Substitutions in a nanobody against a polymerase beta nucleotidyltransferase domain

The target was a polymerase beta nucleotidyltransferase domain-containing protein from a Candidatus Hydrothermota bacterium, possibly a single domain of it. The site was a largely helical face, with aromatic and aliphatic side chains flanked by charged ones.

Target sequence: MTNDEIIKEIVERLKKVPEVKKIIVFGSRARGDYSEESDIDLLVIGDFEGKIVWRRYHLLLNLIDLHEKIDIDIFPLREDELIELVDSGSSFWKEVIHSGSVVYGT

Starting nanobody, 116 residues: EVQLVESGGGLVQAGGSLRLFCAASGFTLSNYIMAWLRQAPGKRREWVALIDSDGETLYADSVKDRFTISRDNAKNTVSLQMNSLKPEDTAIYFCARGNDRGLDLWGQGTQVTVSS

Predicted starting complex, target first:
Amino acid sequence: MTNDEIIKEIVERLKKVPEVKKIIVFGSRARGDYSEESDIDLLVIGDFEGKIVWRRYHLLLNLIDLHEKIDIDIFPLREDELIELVDSGSSFWKEVIHSGSVVYGT
Amino acid sequence: EVQLVESGGGLVQAGGSLRLFCAASGFTLSNYIMAWLRQAPGKRREWVALIDSDGETLYADSVKDRFTISRDNAKNTVSLQMNSLKPEDTAIYFCARGNDRGLDLWGQGTQVTVSS
Repeated sequence: MTNDEIIKEIVERLKKVPEVKKIIVFGSRARGDYSEESDIDLLVIGDFEGKIVWRRYHLLLNLIDLHEKIDIDIFPLREDELIELVDSGSSFWKEVIHSGSVVYGT
Repeated sequence: EVQLVESGGGLVQAGGSLRLFCAASGFTLSNYIMAWLRQAPGKRREWVALIDSDGETLYADSVKDRFTISRDNAKNTVSLQMNSLKPEDTAIYFCARGNDRGLDLWGQGTQVTVSS
């Protein structure tokens, strides 16, 4: 399964979750320097409530068969939470925003 | 050995009830997220219910108000009470363990068949 094919399948499944508004791929998959064993790193922006681990499970359980073959790291944040992380000086989240690839949403 | 073993599956008439059990060995299940998932023939495995270490629960919309996940820490088991069963609930039901990154251990499953 190509990088484009697996990302497309993830998007098709996650966009059906009502809270999901935007999906950004980052890390090696966004840069193109990945292997088949590389993680898929996803920033998922949405109208999530509650603790991060429940948000993560709510999304990841749609991807069980894919996750059995490849590690999928999901970071499920509200827009305001992401803004706070960037405003607090997080170089990591600034880099994700600047260099990540938007694969769903505006 | 670390494992999960499901039991309690069988044949039941539509409208009936069934209780599934999942026994954990080799680890303390109360420290983990525990899940029930199911797979009907020719379909993807889908989640059914979750319970976390604090006892907070989450249900798929298709089973909400009909199914109840619960945990017995003394017996190191998790169970799934299934009420008002429908033919579309027919599947192999799997117990799974999860950490903060996702599910990392699966049972072999128990068959539930709901006849009309």

All structures and effects on binding were inferred from computer predictions, and none was measured. Numbering is sequential along each chain and follows no antibody scheme. Each design was made from, and compared with, the baseline, meaning the best sequence up to that point.

At the start, binder CDR2 lay against target K51 and W54, CDR1 touched W54 and Y57, and CDR3 ran past R56 and Y57 toward D73. The binder's framework covered target L61 and I64.

The first design was N99->L in CDR3, where the asparagine hydrogen-bonded through its backbone to target Y57. The substitution was expected to leave affinity essentially intact, and the baseline stayed. Leucine kept the bond, which needs no particular side chain. Polar contacts from CDR2 to target K51 and W54 were lost at no evident cost.

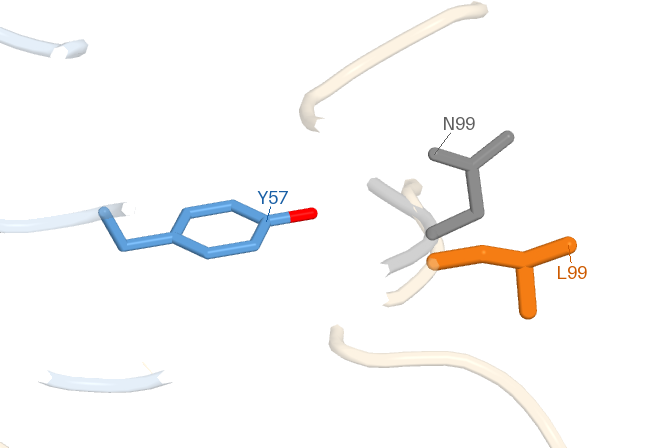
Binder N99->L beside target Y57, with the old side chain in gray, the new one in orange and target residues in blue. In every panel, a dashed line is a polar contact in that particular model; only those that persist from model to model count as bonds in the text.

Next came D100->A, at a CDR3 residue whose backbone bonded to target R56. From what the model said, this likely had little effect on binding, and it was not kept. The backbone bond survived, suggesting that the aspartate's charge added little despite the nearby arginine.

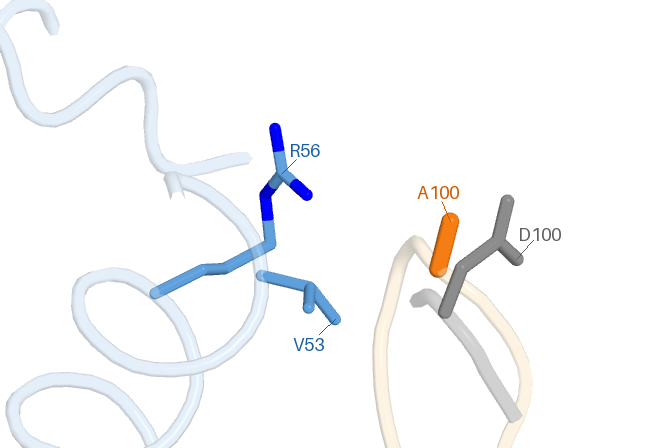
Binder D100->A with target V53 and R56.

R101->N replaced the CDR3 arginine that formed a salt bridge with target D73. The variant showed roughly unchanged predicted binding and was set aside. Asparagine only grazed target L60 and H67, while binder L58 gained contact with target W54. The salt bridge seemed dispensable, perhaps because exposed ion pairs compete with water.

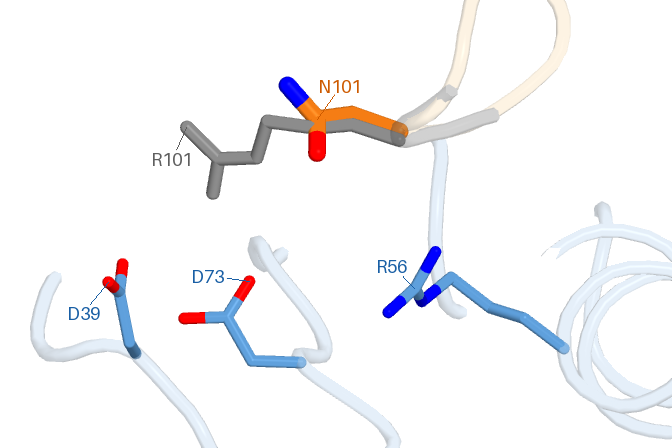
Binder R101->N with target D39, R56 and D73.

G98->Q/L103->I changed a CDR3 glycine that lightly brushed target Y57 and a leucine that rested on Y57 and L61. The pair was expected to lower affinity sharply and was dropped. No reliable binding arrangement emerged, so there were no new contacts to read. Crowding at 98 or altered branching at 103 could have been responsible.

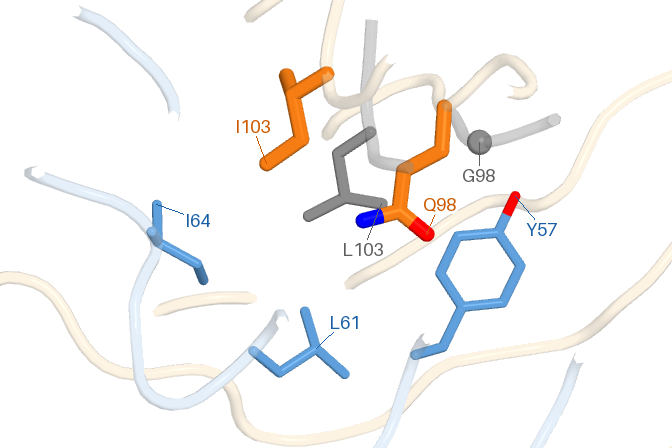
Binder G98->Q/L103->I with target Y57, L61 and I64.

D100->N removed the charge from the binder residue whose backbone bonded to target R56. The model suggested that binding was likely unaffected, and the baseline stood. The bond persisted, while binder L58 gained contact with target W54 and binder I33 lost it. As with alanine, the main chain appeared to matter more than the carboxylate.

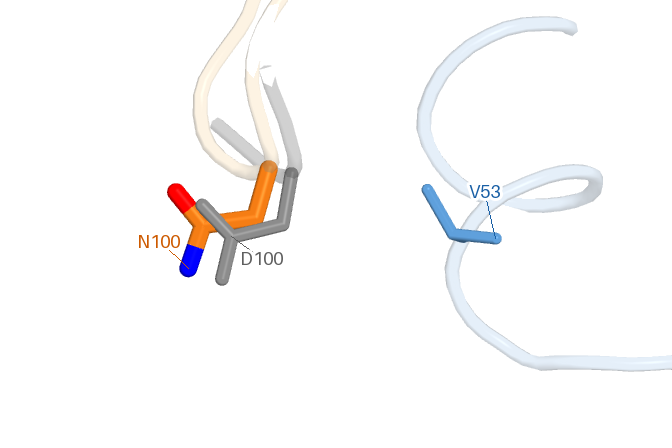
Binder D100->N with target V53.

G98->T altered only the binder glycine at the edge of target Y57. This variant showed far poorer predicted binding and was discarded. The model could not place the nanobody with confidence. A side chain at 98 was thus enough for a large loss, possibly because the loop needed glycine's small size or backbone freedom.

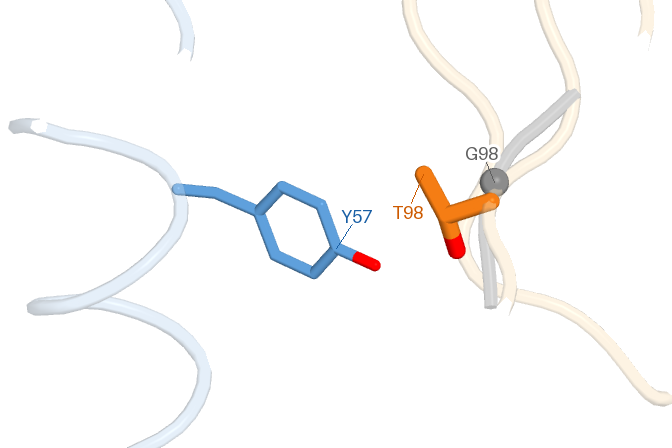
Binder G98->T with target Y57.

D100->G/R101->Y replaced the CDR3 residues that bonded to target R56 and D73, respectively. Together they were expected to leave affinity about where it was, and neither was kept. Tyrosine lay against R56, and both new residues made backbone bonds to target Y57, with glycine also retaining the one to R56. Binder L103 shifted from target Y57 to I64, so gains and losses may have balanced.

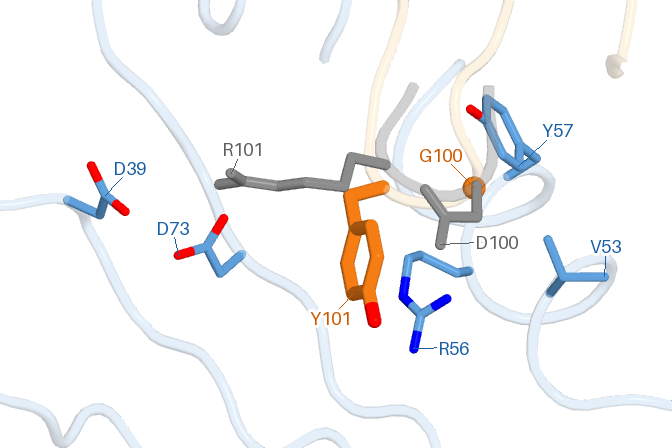
Binder D100->G/R101->Y with target D39, V53, R56, Y57 and D73.

In CDR2, D52->F replaced an aspartate that paired with target K51 and leaned on target W54. According to the model, it likely enhanced binding greatly, and it became the baseline. Phenylalanine nestled against target V53, W54 and Y57. Binder D54 gained a hydrogen bond to target W54 and binder D100 reached V53, though binder E56 lost its salt bridge to K51. An aromatic ring probably suited this nonpolar patch much better than a carboxylate, which is costly to strip of water.

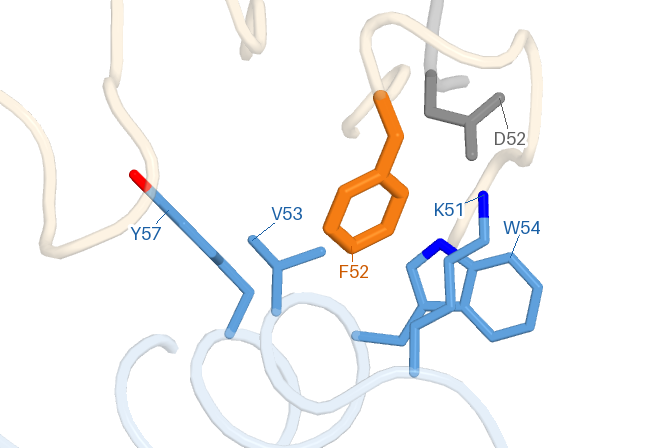
Binder D52->F with target K51, V53, W54 and Y57.

L50->R/E56->G changed a CDR2 leucine lying on target Y57 and L61 and a glutamate lying against target W54. The variant showed much weaker predicted binding and was not retained. It gave no dependable model of the complex. Forcing a charge onto the hydrophobic face was a plausible cause, but this design could not separate that from the loss of the glutamate.

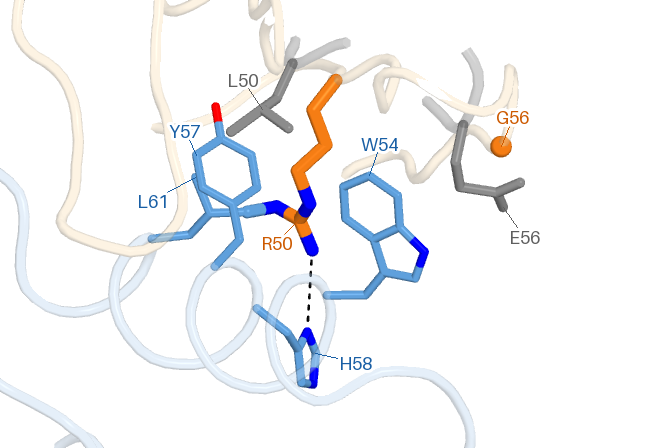
Binder L50->R/E56->G with target W54, Y57, H58 and L61.

N99->I/G102->N altered CDR3 residues that each made a backbone bond to target Y57. The combination was expected to lower affinity substantially, and the baseline stayed. Asparagine kept its bond and added one to target H67, but isoleucine barely reached Y57. Binder D100 traded its contacts with target V53 and R56 for a bond to Y57, and binder L103 left that ring. The loop seemed to have shifted, though neither substitution could be blamed alone.

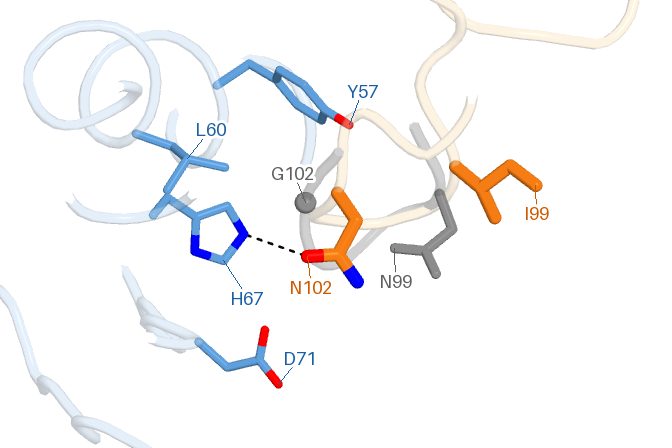
Binder N99->I/G102->N with target Y57, L60, H67 and D71.

L58->M/G102->R changed a CDR2 leucine that skimmed target L61 and the CDR3 glycine bonded to target Y57. By the model's account, the pair likely enhanced binding, and both were carried forward. Methionine settled on target H58. Arginine preserved the backbone bond, lay along target H67 and D71, and formed salt bridges with D71 and D73. A long cationic side chain plausibly suited this acidic corner, although the methionine may have shared the credit.

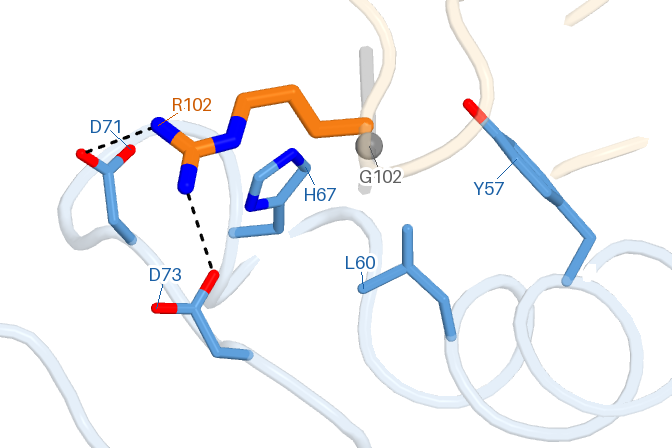
Binder G102->R with target Y57, L60, H67, D71 and D73.

I33->G/D100->Y replaced the CDR1 isoleucine resting on target Y57 and the CDR3 aspartate that touched target V53 and bonded to R56. The variant showed far poorer predicted binding and was dropped. Glycine made no lasting contact, and tyrosine kept the backbone bond but not the contact with V53. Binder R101 gained a salt bridge to target D39, while binder R102 lay less snugly against D71. Uncovering Y57 may have been costly, but the bulky tyrosine could also have contributed.

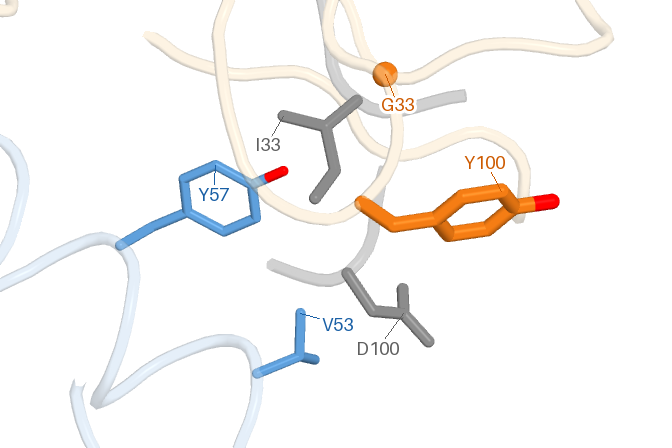
Binder I33->G/D100->Y with target V53 and Y57.

D54->Y/R101->L replaced a CDR2 aspartate that bonded to target K51 and W54, and the CDR3 arginine paired with target D73. The substitutions were expected to raise affinity, and the design became the baseline. Tyrosine lay along target K51 and leucine along target R56. Binder E56 now hydrogen-bonded to target W54, which binder M58 also touched. Lysine and arginine have hydrocarbon stems, and covering them may have been worth more than the lost salt bridges. Which substitution mattered more was unresolved.

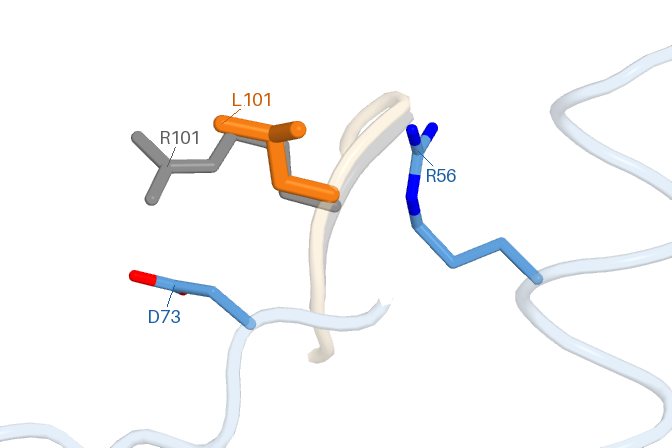
Binder R101->L with target R56 and D73.

E56->G removed the CDR2 side chain that hydrogen-bonded to target W54. The model indicated that this likely diminished binding, and the glutamate stayed. Glycine had no consistent contact with the target, so the lost bond or a looser loop could explain the decline. The drop was smaller than with L50->R/E56->G, hinting that the arginine had done harm there, although the baselines differed.

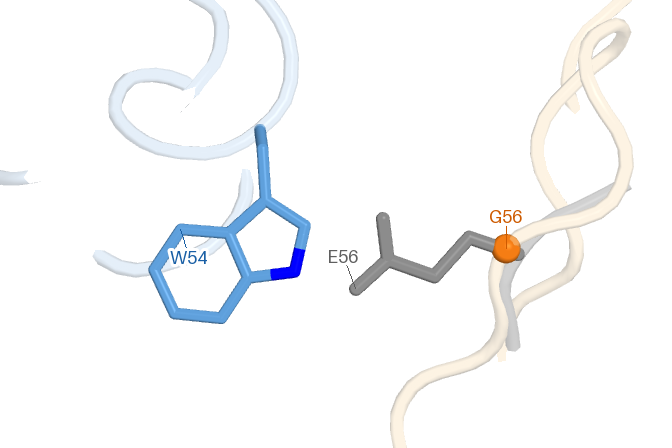
Binder E56->G with target W54.

G98->A added just a methyl group to the binder glycine that brushed target Y57. The variant showed much poorer predicted binding and was not kept. Alanine and binder L101 both gained contact with Y57, but binder N99 lost its backbone bond to that residue and binder D100 left target V53. Even a methyl apparently disturbed the loop, consistent with the glutamine and threonine results.

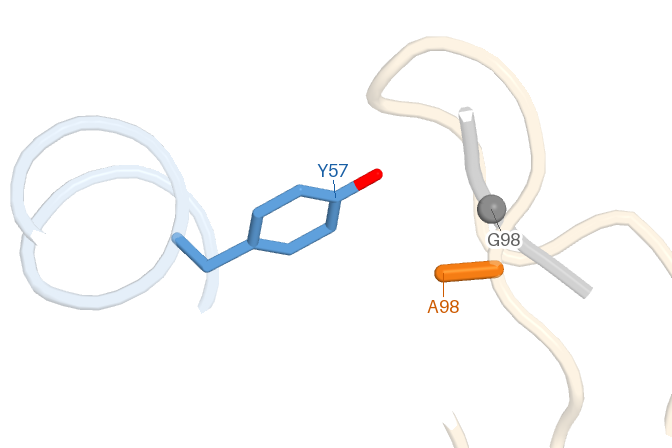
Binder G98->A with target Y57.

L101->D/R102->L changed the CDR3 leucine on target R56 and the arginine paired with target D71 and D73. The pair was expected to lower affinity greatly and was discarded. Aspartate formed a salt bridge with R56. Leucine kept the contacts with target Y57 and H67 but none with the aspartates, and binder L103 lost a backbone bond to H67. Removing a positive charge and adding a negative one near an acidic patch probably outweighed the new ion pair.

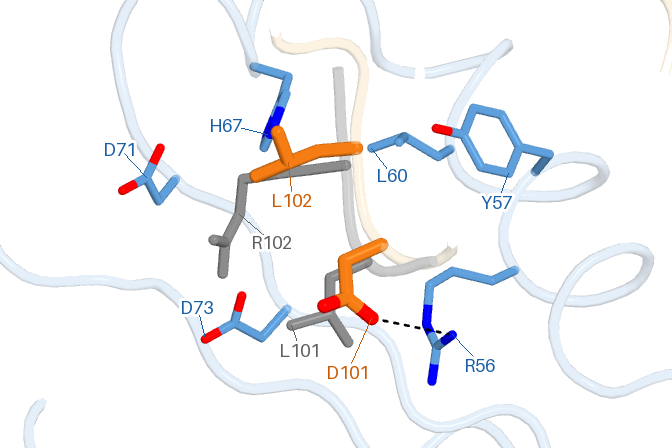
Binder L101->D/R102->L with target R56, Y57, L60, H67, D71 and D73.

The best design overall carried D52->F/D54->Y/L58->M/R101->L/G102->R. Its interface was modelled with confidence, and its predicted binding was far better than that of the starting nanobody.

Final sequence: EVQLVESGGGLVQAGGSLRLFCAASGFTLSNYIMAWLRQAPGKRREWVALIFSYGETMYADSVKDRFTISRDNAKNTVSLQMNSLKPEDTAIYFCARGNDLRLDLWGQGTQVTVSS

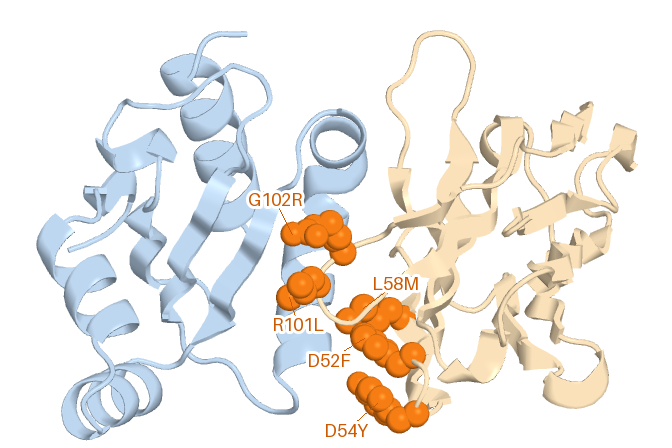
The final complex, with the target in pale blue, the binder in pale orange and side chains that differ from the start as orange spheres.

The predictions favored a binder that covered target V53, W54, Y57, L61 and I64 with nonpolar side chains. The clearest gain came from an aromatic ring at binder 52. Binder I33, L50 and L103 surrounded target Y57 and were changed only in pairs, each predicted to bind far worse. Framework L37 and W47 covered target I64 and L61 but went untested.

Around that core, the predictions favored glutamate at binder 56 to bond with target W54. With evidence only from paired substitutions, they also favored arginine at 102 facing target D71 and D73, methionine at 58 on target H58, and tyrosine at 54 and leucine at 101 along target K51 and R56. Binder 99 and 100 bonded through the backbone and tolerated leucine at the former and small residues at the latter.

The predictions argued most firmly against replacing binder G98, even with alanine. More tentatively, they disfavored a charge at 50, glycine at 33, and making CDR3 more negative beside the target's aspartates.